Engineer: The target is a lipocalin family protein from Bacteroidota: MMKNYIKTILLIALGSLVLTACKDAQPLKTVGTLDIEKYTGKWYEIARFPNRFEKGLKCVTATYTLKENGKIEVLNQGVKIDNPSKIEQSKGSAWIPDATYPGQLKVSFFWPFAGDYYVIELGDTYQYSLVGSPDRDYLWILSRTPSLPENTIQQLKQIAEDNGFDPSQLELIEQNCQ

The starting design is a 78-residue minibinder: MDYAKMSAAERFRALLPLLKAKGASPKLIKTVKIALKGAENGYEFPKSKLDKLAKYIEALDKGEYDGPLEDFFYYHIF

Here is the predicted structure of the unmutated complex.
Amino acid sequence: MMKNYIKTILLIALGSLVLTACKDAQPLKTVGTLDIEKYTGKWYEIARFPNRFEKGLKCVTATYTLKENGKIEVLNQGVKIDNPSKIEQSKGSAWIPDATYPGQLKVSFFWPFAGDYYVIELGDTYQYSLVGSPDRDYLWILSRTPSLPENTIQQLKQIAEDNGFDPSQLELIEQNCQ
Amino acid sequence: MDYAKMSAAERFRALLPLLKAKGASPKLIKTVKIALKGAENGYEFPKSKLDKLAKYIEALDKGEYDGPLEDFFYYHIF
């Protein structure tokens, strides 16, 4: 009886330890190639995880411009849902700190602070981009067009889930602002 | 405390003890010290960012900030 009880406790404890270890941040895999010139231009934000800085914004876009110094100028724009005449803008810069990981960018909107911009999945023609943070707290679906087919969105949600994100947190963002 | 009347250096200097009291990571503390050094050496921060920083510091001081401490700095895309 006692031997079976000890055996049961060990299995429960081992199971809890395994679950705890699996909850530790795993390295977030990113695309192995990224052509910056193809990645420049305008991107529509199709979906996002809720965050305090985009709350109440719609028609969110990011425009990337390659600068002569090799850095990328970032221009984010959106409008207030409750006051669509109110345009919000923010300017920043992005760069690839290590060329062996071209899908792992830094983005700064407030020097010297820089956040992580990890390209998890990129369409073959750069028609969409799945971008997240390595702690899995931030996720975006970006598109060259204001909408994506539903099956494409579901495929990107599955990729996000396979990489440790909770895709049920994604909110679709309105892009019809004219 | 009226953080909006402080210089950039004074704002970052006031921010450090508030962040430390809330258990900010060593990485965040180090980066704020870099910003403070930049301000002391004449780096010009955009006015819009300094205005938002003053509001962030006030919220921390009043105990009214309930998000991750890093969000203001690292993922502040607007």

Where does it sit?

Analyst: Largely against a hydrophobic target loop, F109 through A114, with further contacts around target R52, F53, Y138 and nearby strands. All structures and binding changes here are computed, not measured.

Engineer: Binder T31, in helix 2, rests against target P112 and F113. Tighter or looser binding after T31->L?

Analyst: Far looser, by prediction. The mutant has no reliable placement on the target. Leucine may be too bulky for this spot beside the loop.

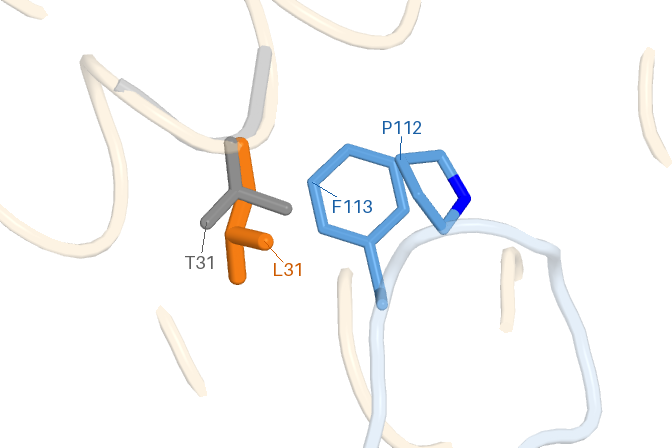
T31->L laid onto the earlier pose, with the old side chain gray, the new one orange, and target P112 and F113 blue. In every panel, a dashed line is a polar contact in that particular model; the text counts only contacts that most of the models share.

Engineer: Binder D66, in a loop, forms a salt bridge with target R52. Rate D66->E: helps, hurts, or neutral?

Analyst: Neutral, as modelled. E66 makes no lasting target contact, so the bridge seems dispensable. Elsewhere, binder K49 gains a hydrogen bond to target F109's backbone, while binder I77 loses contact with F109.

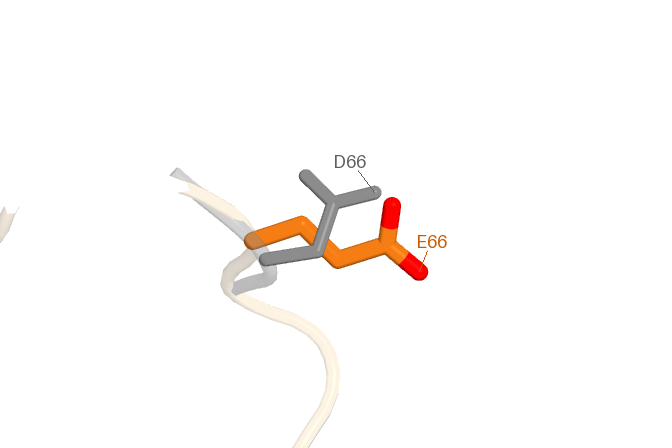
D66->E, with the old binder laid onto the new pose and no target residue near enough to draw.

Engineer: Binder F73, in helix 4, touches target F113. Does F73->M reduce how well the binder holds on?

Analyst: Yes, the predicted hold is greatly reduced, and no dependable pose emerges. Methionine is hydrophobic too, but a flexible chain probably cannot stand in for a flat, rigid ring.

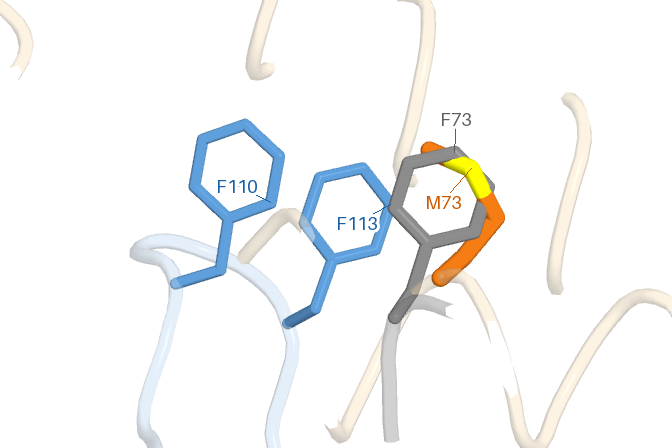
F73->M laid onto the earlier pose, with target F110 and F113.

Engineer: Back to binder T31, against target P112 and F113. Would the T31->P mutant bind weaker or stronger than the incumbent, our best design so far?

Analyst: Probably neither; the predictions are roughly equal. P31 keeps target F113 but leaves P112, and binder A35 loses F113. Since proline is tolerated and leucine isn't, compactness may matter more than threonine's hydroxyl.

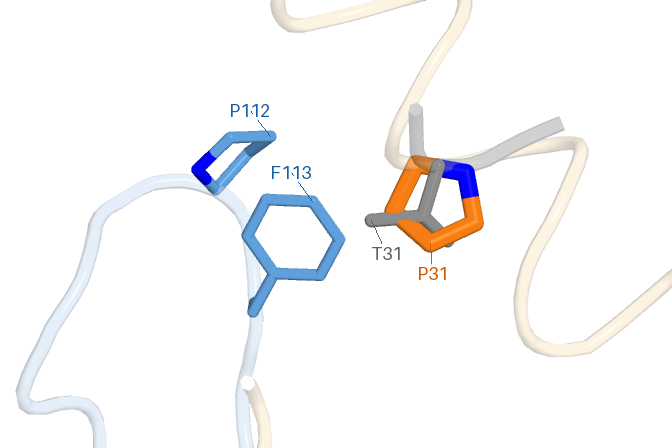
T31->P, with target P112 and F113.

Engineer: Binder K49, in helix 3, hydrogen-bonds to target S90 and lies against F110. Would K49->R hurt how this binder sticks?

Analyst: No, no real effect is expected. Arginine keeps those contacts, hydrogen-bonds to the backbone of target K91 and F109, and leans on F109, which binder I77 lets go. The added contacts bring no evident advantage, so the starting design remains the incumbent.

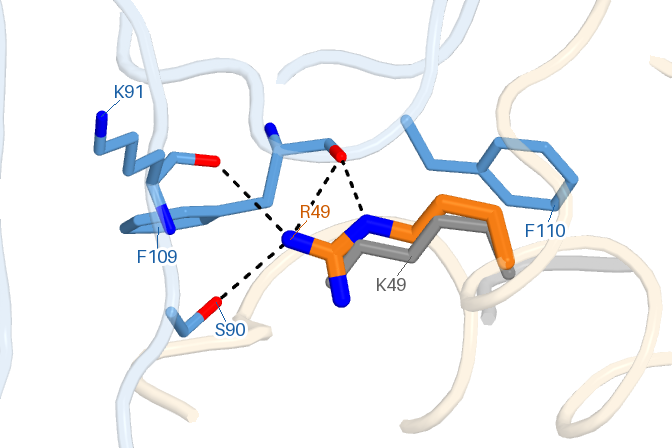
K49->R, with target S90, K91, F109 and F110.

Engineer: Binder A35, in helix 2, meets target P112 and F113. Predict the consequence of A35->L for target engagement.

Analyst: Much weaker predicted engagement, with no trustworthy bound arrangement. Alanine probably lets the helix lie close against the target loop, leaving no room for leucine.

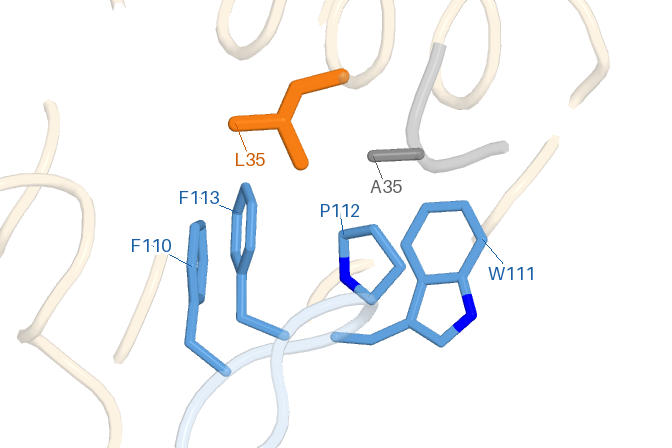
A35->L, with target F110, W111, P112 and F113.

Engineer: Binder F72, in helix 4, presses on target F110. Tighter or looser binding after F72->Y?

Analyst: Far looser in the prediction, and the mutant cannot be placed with confidence. The added hydroxyl may crowd its neighbours or be buried without a hydrogen-bond partner.

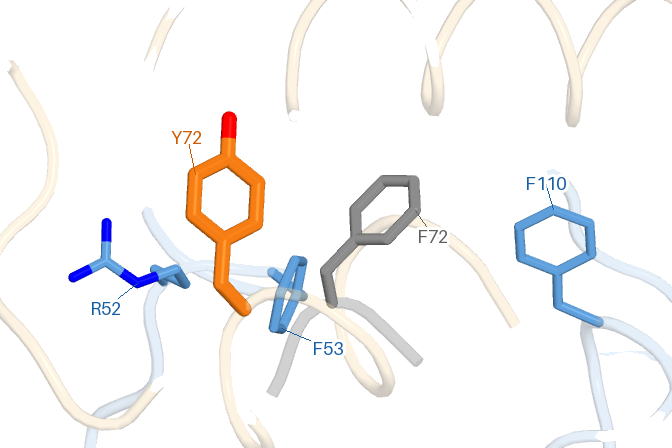
F72->Y laid onto the earlier pose, with target R52, F53 and F110.

Engineer: Binder F45, in a loop, lies against target F110 and W111. Rate F45->Y: helps, hurts, or neutral?

Analyst: Helps, by prediction, and this mutant becomes the incumbent. Y45 keeps the ring contacts and hydrogen-bonds to target W111's backbone, which plausibly explains the gain: this hydroxyl has a partner. Binder K49 also bonds to target F109's backbone, while binder Y75 loses its contacts with target G115 and D116.

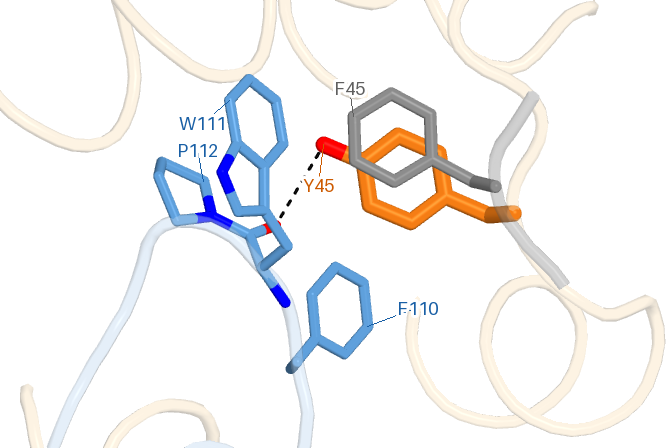
F45->Y, with target F110, W111 and P112.

Engineer: Binder Y43, also in a loop, touches target W111. Does Y43->F reduce the binder's hold?

Analyst: No, the modelled hold is essentially unaffected. F43 still meets W111, suggesting that the ring does the work here. The incumbent keeps Y43.

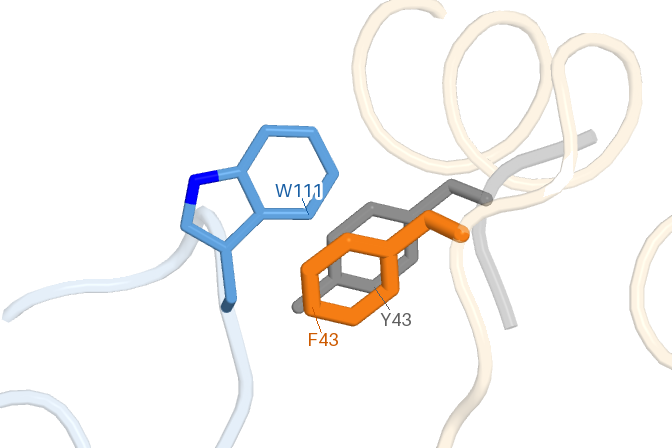
Y43->F, with target W111.

Engineer: In the incumbent, binder F73 contacts target F110 and F113. Would the F73->Y mutant bind weaker, or stronger?

Analyst: Probably neither; it is computed to be roughly equal, so F73 stays. Y73 retains target F113 but not F110. Binder Y75 loses target S133, and binder I77 its backbone hydrogen bond to target N76. Keeping the aromatic ring seems sufficient.

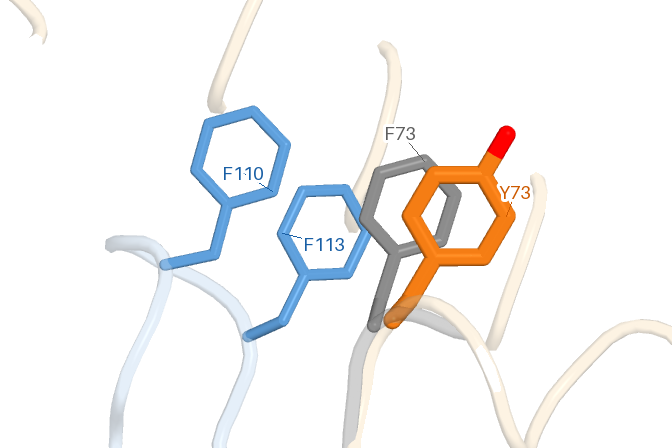
F73->Y, with target F110 and F113.

Engineer: Binder D71, in a loop, sits against target F53 and Y138 and hydrogen-bonds to Y138. Would D71->T hurt how this binder sticks?

Analyst: Yes, it's predicted to hurt. T71 only grazes target R52 and F53, and the hydrogen bond is gone. Threonine probably lacks the carboxylate's reach, its charge, or both.

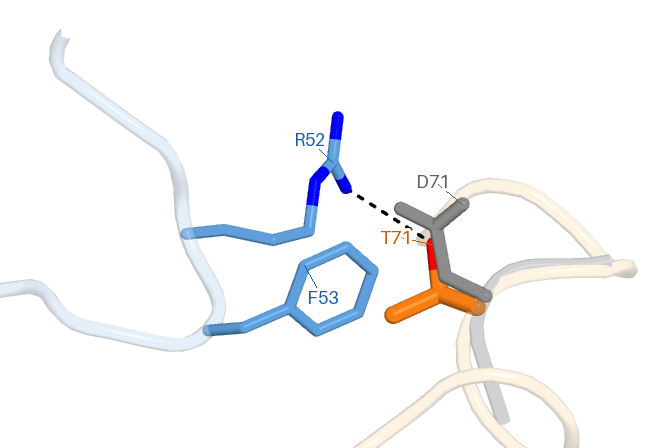
D71->T, with the old binder laid onto the new pose beside target R52 and F53.

Engineer: Take binder F73 again, against target F110 and F113. Predict the consequence of F73->I for target engagement.

Analyst: Weaker engagement is expected. I73 keeps only F113, and contacts shift elsewhere: binder F72 loses target F110, for instance, while binder D71 gains a salt bridge to target R52. Together with methionine and tyrosine, this suggests the position needs an aromatic ring, beyond mere hydrophobicity.

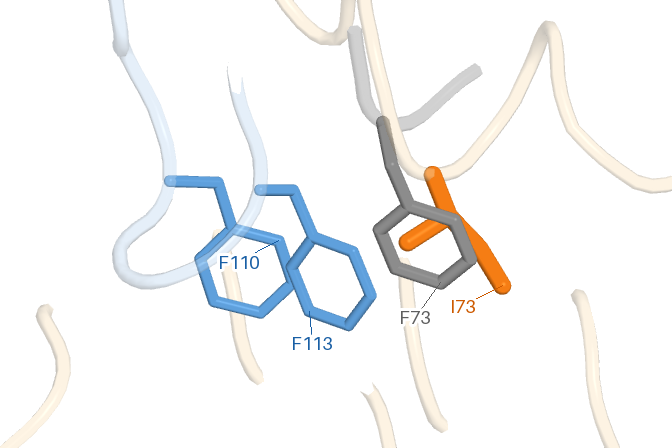
F73->I, with target F110 and F113.

Engineer: The incumbent still has D71, touching target F53 and hydrogen-bonding to target Y138. Tighter or looser binding after D71->H?

Analyst: Looser, as modelled. Histidine keeps those contacts, hydrogen bond included, so they don't explain it. Elsewhere, binder K49 gains contacts and binder I77 loses some. Both substitutions at 71 remove a negative charge, which may matter near target R52.

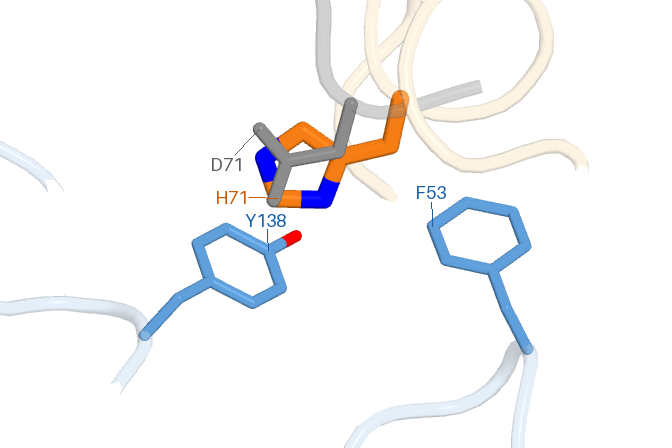
D71->H, with target F53 and Y138.

Engineer: Binder H76, in helix 4, only brushes target F53, S90 and F109. Rate H76->F: helps, hurts, or neutral?

Analyst: Helps, in the prediction, so F76 joins Y45 in the incumbent. It settles against target F109 and F110, and a nonpolar ring likely suits that aromatic patch better than histidine does. Binder K49 trades target S90 for K91's backbone and packing with F109, while binder F72 loses target F110.

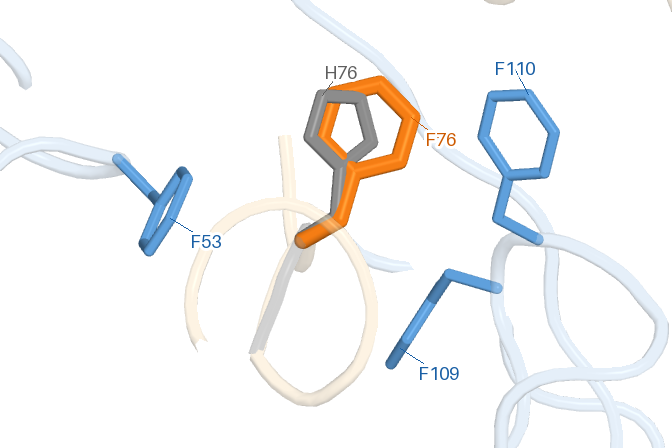
H76->F, with target F53, F109 and F110.

Engineer: Binder A59, in helix 3, has no consistent target contact. Would the A59->V mutant bind weaker than the incumbent, or stronger?

Analyst: Stronger, by prediction, and the substitution is carried forward. V59 makes no consistent contact either. Binder F12, K49 and F72 regain target F113, S90 and F110 respectively, while binder F73 leaves F110 and F113, and binder Y74 leaves F113. Valine may adjust the binder's internal packing, but the contacts don't establish a cause.

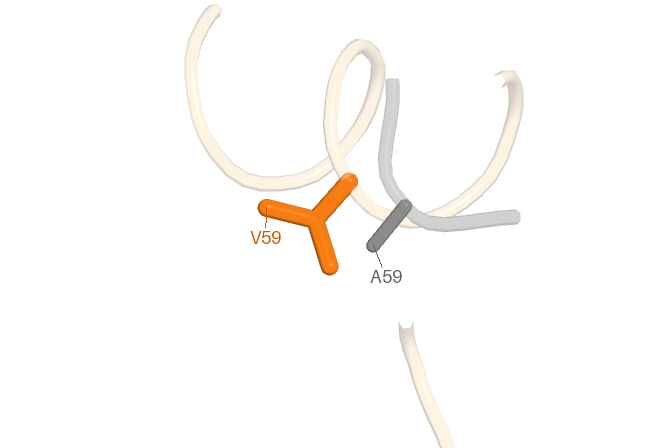
A59->V, with no target residue near enough to draw.

Engineer: Which design comes out best overall?

Analyst: The one combining F45->Y, H76->F and A59->V, predicted to bind far better than the start, with a confidently modelled interface: MDYAKMSAAERFRALLPLLKAKGASPKLIKTVKIALKGAENGYEYPKSKLDKLAKYIEVLDKGEYDGPLEDFFYYFIF

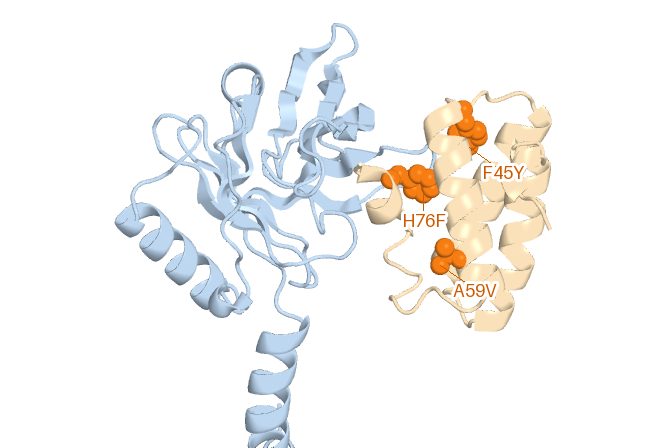
The whole final complex, with the target pale blue, the binder pale orange, and the side chains from F45->Y, A59->V and H76->F as orange spheres.

Engineer: So what does this target want from a binder?

Analyst: The predictions favor a close, largely aromatic fit around target F109 through F113. On the binder, that means a ring at 43, phenylalanine at 72 and 76, phenylalanine or tyrosine at 73, and tyrosine at 45, whose hydroxyl can reach the target's backbone. Binder 31 and 35 do best compact: threonine or proline at 31, alanine at 35.

They also favor aspartate at binder 71, beside target F53 and Y138, and valine at 59, away from direct contact. Lysine and arginine serve about equally at 49, and the salt bridge from 66 looks optional. Binder F12, L28, V32, I34, Y74, Y75, I77 and F78 add packing, though no substitution tests them.

The predictions argue against leucine at 31 or 35, a hydroxyl on the ring at 72, non-aromatic side chains at 73, and trading the carboxylate at 71 for threonine or histidine.